Mutating a nanobody against a plasmid stabilization system protein

A tryptophan on one of the target's helices is the landmark of this site, which also takes in a second helix and several strands. The target is a plasmid stabilization system protein, or possibly one domain of it, and the binder is a nanobody. Every structure and outcome here comes from computer prediction, not from experiment.

Target sequence: MVGSQEFRNKIRSMISQKYNLEFLGSNFDQIASFISESKAQKIYSWVQGVIEKKIQPITISSKKKYKDWRINELMAFRHPFNIDNVEYRIMFIKVKNSFYIEFHLGDHKYYDTVRKSLDLKKGSY

Starting nanobody: EVQLVESGGGVVQPGGSLRLSCVASRITDSSFFMAWYRQTPGNQRDWLATIRIKGLAFYADSVKGRFTVSRDNAKNTVYLQMNSLRPEDTALYYCRDLVYDYWGQGTLVTVSS

Predicted complex (target, then binder):
């Protein structure tokens, strides 16, 4: 199993230091500590692929068109994985034309809470 | 172009409470992602809490249960309610607009008997 700090450090190392990266999730460290080394390597490869634009992330649209908001151009992707038959998701949020990035880790209930906070459509891939 | 101004800092005894305010001088879409940080001398600024435009908040473990972030969008103001204060909470407290990366000047909180 990877340590939660090792997991955070590895992901941080893949993202330019100019970005303010926040790791968010109500049980982030607990969930991260249960990730096997092989699952962690798949997550790192996925993050790297998104950063290097080798993966086309799903764009999540807002339910409302906000005049001054750019949230309809979020990079969002999920990497599902199971621990003891419980599915977890990664959610990567970047606002266009900013240096702010959020890396979320949680279950589907947590994912829905975060999605609603940004007025993002339900059922986006 | 946007100025963030913190206020509400001061001297308080352990176990006391303070409420900090952060007022934006102009309305921008940047108020969508706001955060509080604190800094002690010789150290990096530590993240404390983030709040979304609709009020969803996230907290560092060190302050969870004691601090509450809130906002009044009509006043362009974000608040940090600090309860059960400890001497180790003594720091310069900053608000930050996370999208445009603007910082306030900071407001000093001193917790001492």
């Amino acid at each position: 199993m990877v340590g939660s700090q090792e997991f955070r450090n590895k992901i941080r190392s893949m993202i330019s230091q100019k970005y303010n990266l926040e790791f968010l999730g109500s049980n982030f460290d607990q969930i991260a500590s249960f990730i096997s080394e092989s699952k962690a390597q798949k997550i790192y490869s996925w993050v790297q692929g998104v950063i290097e634009k080798k993966i086309q992330p799903i764009t999540i649209s807002s339910k409302k068109k906000y005049k001054d908001w750019r949230i309809n151009e979020l990079m969002a992707f999920r990497h599902p994985f199971n621990i003891d038959n419980v599915e977890y998701r990664i959610m990567f949020i970047k606002v266009k034309n900013s240096f702010y990035i959020e890396f979320h880790l949680g279950d589907h209930k947590y994912y829905d809470t975060v999605r609603k906070s940004l007025d993002l459509k339900k059922g986006s891939y | 172009e946007v100025q963030l101004v913190e206020s509400g800092g001061g001297v308080v005894q352990p176990g006391g409470s303070l409420r900090l305010s952060c007022v934006a001088s102009r309305i921008t879409d940047s108020s969508f992602f706001m955060a509080w940080y604190r800094q002690t001398p010789g150290n990096q600024r530590d993240w404390l809490a983030t709040i979304r435009i609709k009020g969803l908040a996230f907290y560092a473990d060190s302050v969870k249960g004691r601090f509450t972030v809130s906002r009044d969008n009509a006043k362009n103001t974000v608040y940090l309610q600090m309860n059960s204060l400890r001497p180790e909470d003594t720091a310069l407290y900053y608000c930050r607009d996370l999208v445009y990366d603007y910082w306030g000047q900071g407001t000093l909180v001193t917790v001492s008997s």

Positions are counted straight along each chain, without an antibody numbering scheme. All mutations are in the nanobody, and each mutant is compared with the parent, the best design so far.

1. Problem: Is a mutant with D to F at position 29, F to Y at 32 and I to L at 53 a tighter or a looser binder than the parent? Solution: Neither; predicted affinity is about the same, and the parent stays. All three original residues lie against target W69, and binder F32 also reaches target I71 and L118. None of the replacements makes a lasting contact, which suggests that these contacts at the tryptophan are dispensable.

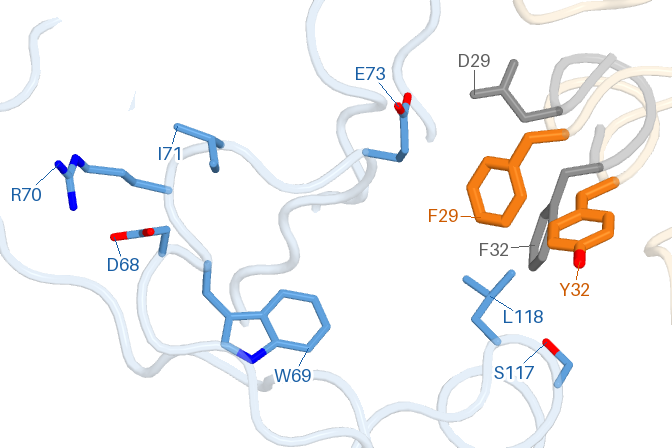
F to Y at 32 and D to F at 29 near target W69, I71 and L118, with old side chains gray, new ones orange and target residues blue. Dashes in these pictures mark polar contacts in a single prediction; some don't hold up in repeat predictions, and the text doesn't count them.

2. Problem: What is the net effect on binding of F to H at position 33? Solution: A large predicted loss, so the parent stays. Binder F33, in CDR1, nestles among target V95, Y100, E102 and L118, whereas the mutant has no reliable docked structure. Histidine is smaller and more polar, and probably suits this mostly hydrophobic patch poorly.

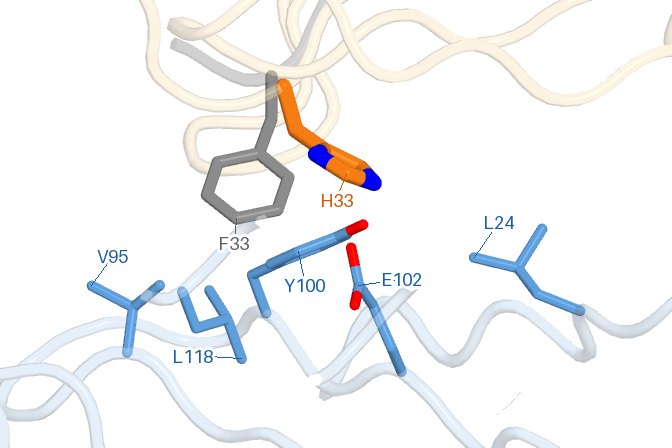
F to H at 33, with target V95, Y100, E102 and L118.

3. Problem: Would L to E at position 56 tighten or loosen the grip on the target? Solution: Loosen it greatly, the prediction says, and the mutation is dropped. Binder L56, in CDR2, rests on T113 and S117 of a target helix. With glutamate the binder cannot be placed with confidence, perhaps because a carboxylate is costly to shield from water against this uncharged surface.

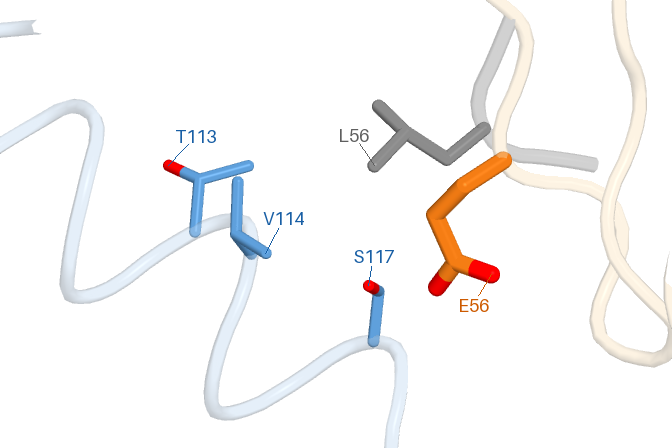
L to E at 56, with target T113, V114 and S117.

4. Problem: What do F to Y at position 32, R to E at 52 and V to T at 99 do to affinity? Solution: They sharply reduce predicted affinity, leaving no dependable complex, and the parent stands. Binder R52 forms a salt bridge with target E102, hydrogen-bonds to S117 and leans on L118, while binder V99 only grazes the target. Since tyrosine at 32 is tolerated in mutant 1, an acid facing target E102 is the main suspect, though it is not tested alone.

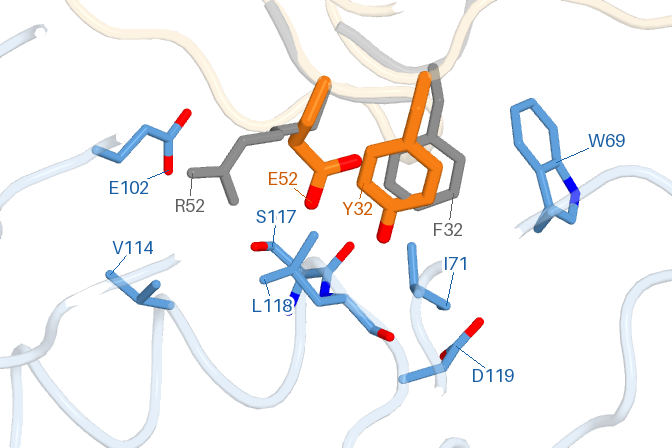
F to Y at 32 and R to E at 52, laid onto the parent's pose, with target W69, E102, S117 and L118.

5. Problem: What are F to L at position 33, L to F at 98 and Y to F at 100 likely to do to binding? Solution: Likely diminish it greatly, by the prediction, so none is kept. In the parent's CDR3, L98 meets target Y100, and the binder's own Y100 meets target R70. The mutant finds no convincing pose. Losing the ring at 33 could loosen the hydrophobic packing, but the three effects cannot be separated.

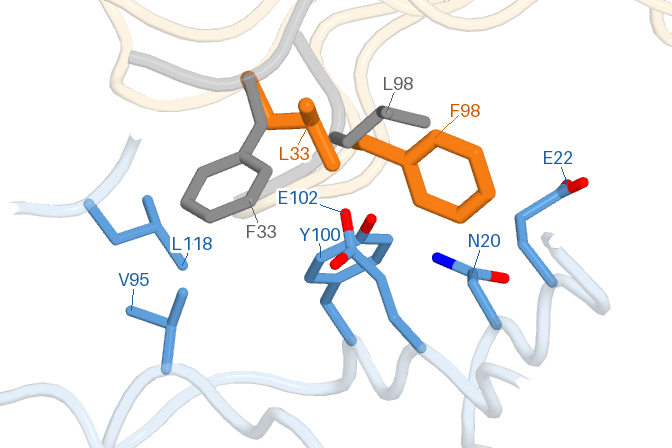
F to L at 33 and L to F at 98, with target E22, V95, Y100 and L118.

6. Problem: Is a mutant with T to W at position 28, K to L at 54 and F to M at 58 a tighter or a looser binder? Solution: Far looser in the prediction, with no trustworthy pose, and it is discarded. Binder T28 just brushes target W69, K54 pairs with target D119, and F58 sits among target L24, H104, Y110 and V114. Giving up both a salt bridge and a well-surrounded ring may be too much at once.

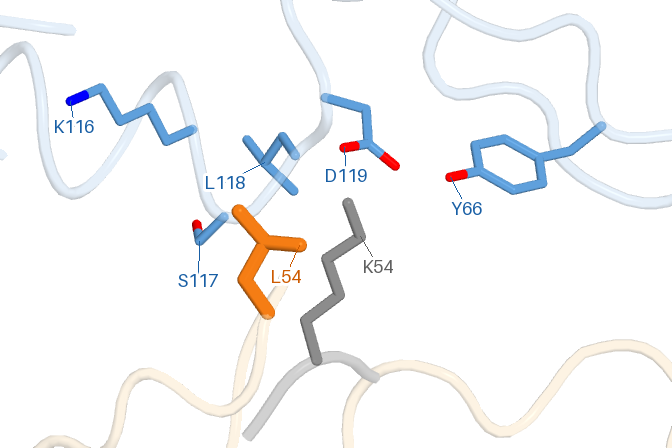
K to L at 54, laid onto the parent's pose, with target K116, S117 and D119.

7. Problem: What is the net effect of L to R at position 56? Solution: No net effect on predicted binding, so leucine stays. Arginine lies on target T113 and S117 just as leucine does, and binder F58 adds a contact with S117. Its long stem can probably stand in for leucine while its charge reaches water, something the shorter, acidic glutamate may not manage.

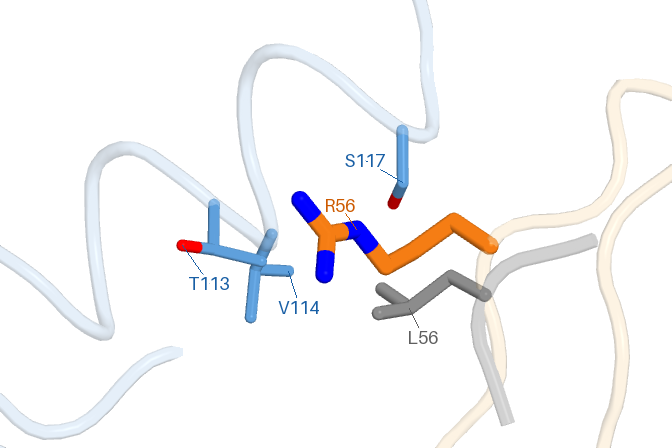
L to R at 56, with target T113, V114 and S117.

8. Problem: Would D to I at position 29, F to M at 58 and V to S at 99 tighten or loosen the grip? Solution: Loosen it greatly, as modelled, and the parent remains. Binder D29 touches target W69 and V99 touches very little, whereas F58 is well surrounded. The mutant has no reliable pose. Methionine at 58 also appears in mutant 6, hinting that a flexible chain cannot replace the flat ring, though neither mutant isolates it.

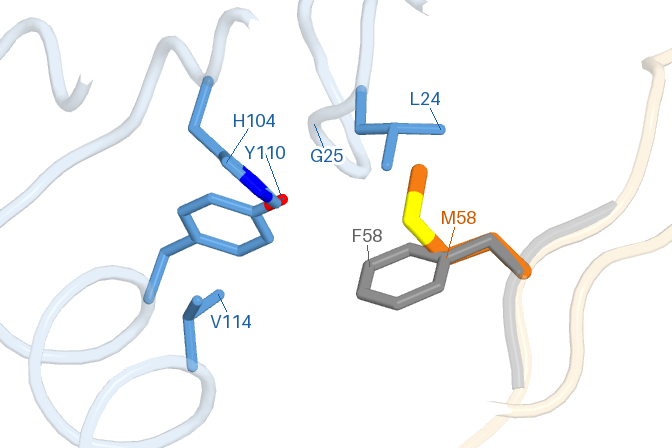
F to M at 58, laid onto the parent's pose, with target L24, H104, Y110 and V114.

9. Problem: What does F to H at position 32 do to affinity? Solution: It raises predicted affinity, and this mutant becomes the parent. Histidine keeps the contacts with target W69 and L118 but gives up I71, while binder D97 gains a salt bridge to target R70. A smaller, polar ring may let the loops settle differently, although the contacts do not establish the cause.

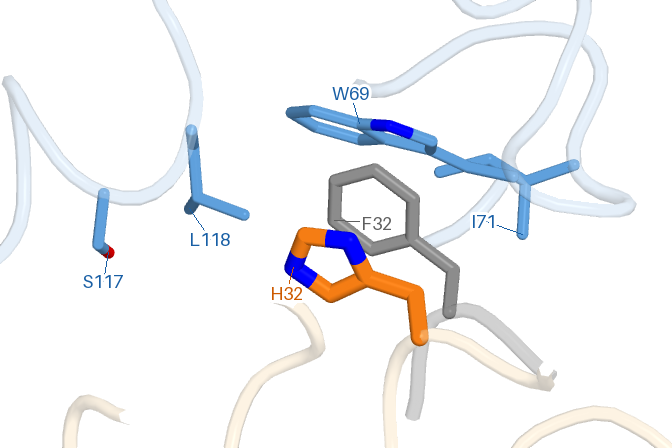
F to H at 32, with target W69, I71 and L118.

10. Problem: What are R to L at position 52, K to Q at 54 and F to W at 58 likely to do to binding? Solution: Likely diminish it severely; no confident complex is predicted, and the H32 parent stays. The mutations remove the charges that pair with target E102 and D119, and put a larger ring between target L24, H104, Y110 and V114. Lost polar partners, crowding or both could be responsible.

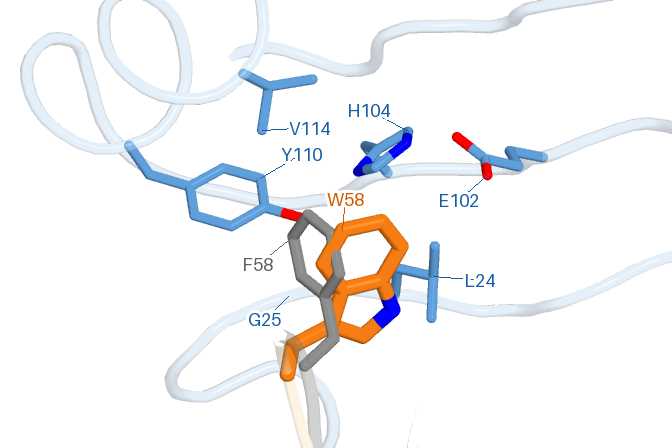
F to W at 58, laid onto the parent's pose, with target L24, H104, Y110 and V114.

11. Problem: Is the mutant with K to D at position 54 a tighter or a looser binder? Solution: Much looser, by prediction, so lysine stays. Binder K54 forms a salt bridge with D119 in a target loop, and the aspartate mutant cannot be docked reliably. Trading attraction for repulsion is probably more than this particular parent's other contacts can offset.

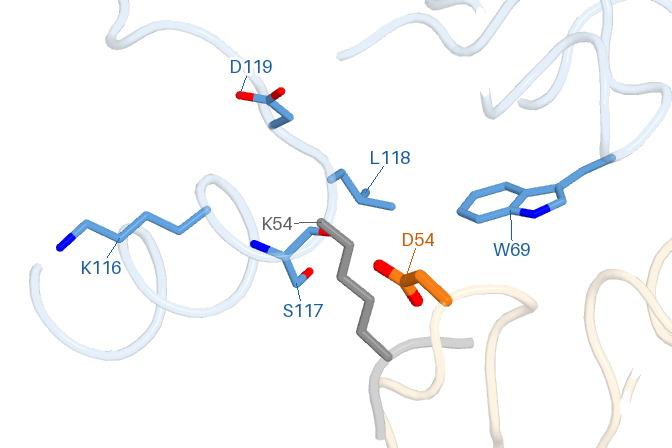
K to D at 54, with target K116, S117 and D119.

12. Problem: What is the net effect of R to K at position 52? Solution: Essentially none on computed binding, and arginine is retained. Lysine preserves the salt bridge to target E102 and the contact with L118, so either base seems to serve. Elsewhere, target E22 trades a hydrogen bond from binder Y37 for bonds from W47 and T50, and gains a contact with L98. Binder H32 leaves target L118, and the bridge from binder D97 to target R70 disappears.

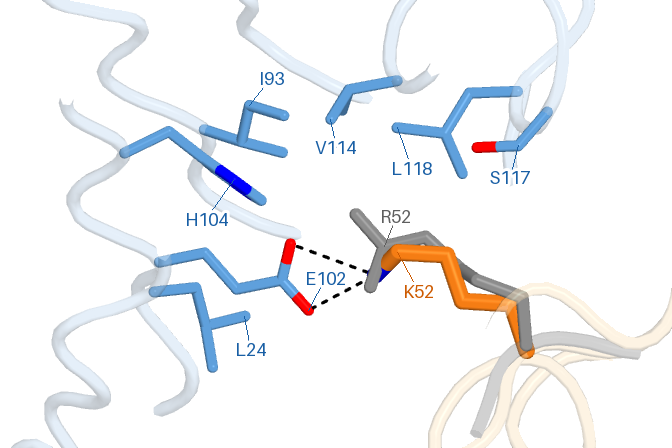
R to K at 52, with target E102, H104 and L118.

13. Problem: Would L to Y at position 98 tighten or loosen the grip? Solution: Loosen it greatly, in the prediction, so leucine stays. Tyrosine still meets target Y100, but its neighbors shift. Binder H32 gains a hydrogen bond to the backbone of target W69 and loses L118, binder V99 leaves target V95, and the D97 salt bridge breaks. The bulkier ring may displace CDR3, but mutant 12 shares two of these losses without harm, so the contacts only partly explain the drop.

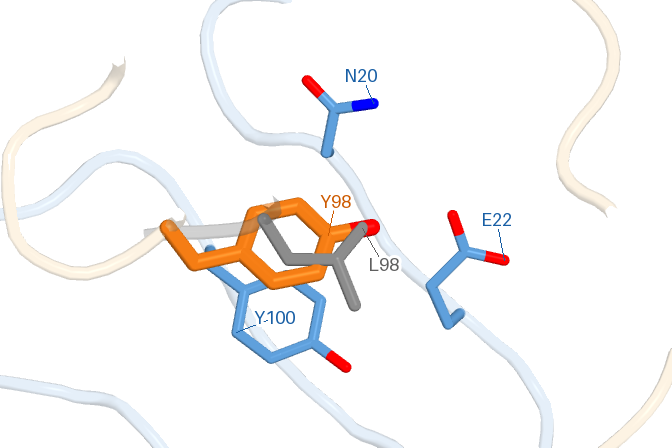
L to Y at 98, with target N20, E22 and Y100.

14. Problem: What do S to F at position 30, R to Y at 52 and I to R at 53 do to affinity? Solution: They raise predicted affinity greatly, and all three pass into the new parent. In place of arginine's salt bridge, binder Y52 hydrogen-bonds to target E102 and H104 and lies against E102, S117 and L118. Binder R53 takes over the contact with target W69, F30 only skims W69, and K54 gains target S117. Tyrosine's pairing of a ring with a hydroxyl plausibly suits this partly polar spot, but the credit belongs to the trio.

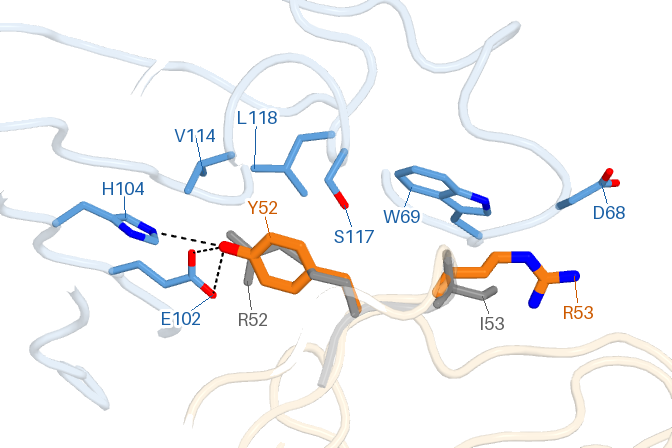
R to Y at 52 and I to R at 53, with target W69, E102, H104 and L118.

15. Problem: What are D to F at position 29, K to D at 54 and V to A at 99 likely to do to binding? Solution: Likely nothing, as computed, and the parent is unchanged. Binder F29 settles on target D68 and W69, where aspartate hardly touches the target. D54 loses the bridge to target D119 but hydrogen-bonds to S117. A99 gives up target I71 and V95 and makes a backbone hydrogen bond to S98. The charge reversal that is so costly in mutant 11 is tolerated here, perhaps thanks to the stronger parent or the accompanying mutations.

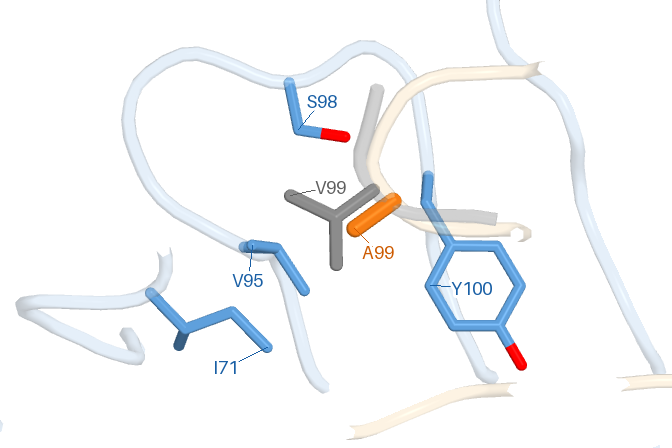
V to A at 99, with target I71, V95 and S98.

16. Problem: Is a mutant with D to H at position 29, Y to R at 52 and Y to H at 100 a tighter or a looser binder? Solution: Looser in the prediction, so the parent stays. Binder H29 gains contact with target D68 and R70, and H100 keeps tyrosine's packing and hydrogen bond to the R70 backbone. R52 restores the salt bridge to target E102 and bonds to S117, but loses the hydrogen bond to H104. This supports a preference for tyrosine at 52 without isolating it.

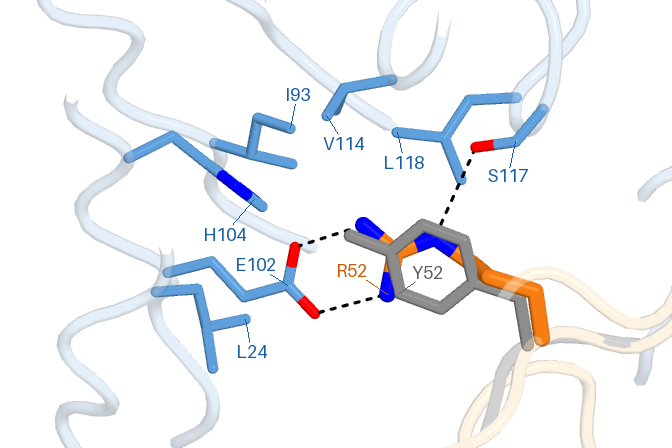
Y to R at 52, with target E102, H104, S117 and L118.

The best design overall is mutant 14, which carries F30, H32, Y52 and R53. Its interface is modelled with confidence, and it is predicted to bind far better than the starting nanobody.

Final nanobody: EVQLVESGGGVVQPGGSLRLSCVASRITDFSHFMAWYRQTPGNQRDWLATIYRKGLAFYADSVKGRFTVSRDNAKNTVYLQMNSLRPEDTALYYCRDLVYDYWGQGTLVTVSS

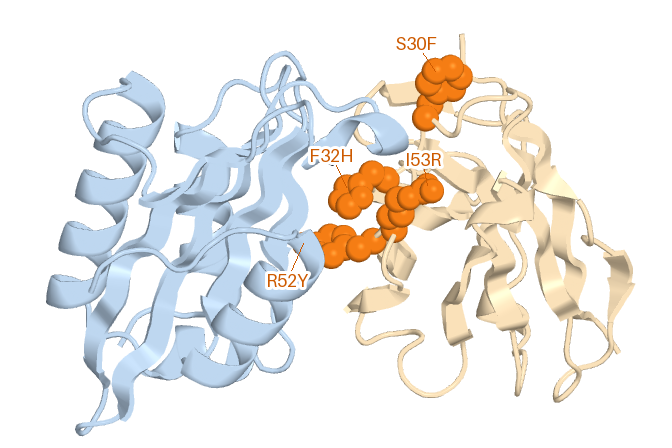
The whole final complex, with the target pale blue, the binder pale orange and side chains that differ from the start as orange spheres.

What does this target want from a binder? The predictions favor phenylalanine at binder 33, against target L74, V95, Y100, E102 and L118, and probably at 58, against target L24, H104, Y110 and V114. Between these patches, position 52 appears to need a polar partner for target E102. Arginine and lysine serve, while tyrosine, which also bonds to target H104, features in the best design.

Around this core, the predictions favor histidine at 32 beside target W69, leucine or arginine at 56 along the helix, and leucine at 98 against target Y100. Lysine at 54 is the safer partner for target D119, though its importance depends on the rest of the design. Framework residues W47 and T50 supply hydrogen bonds to target E22, and position 29 seems permissive.

The predictions argue against histidine at 33, glutamate at 56 and tyrosine at 98, each costly on its own. Combined mutations also cast doubt on glutamate or leucine at 52, and on methionine or tryptophan at 58.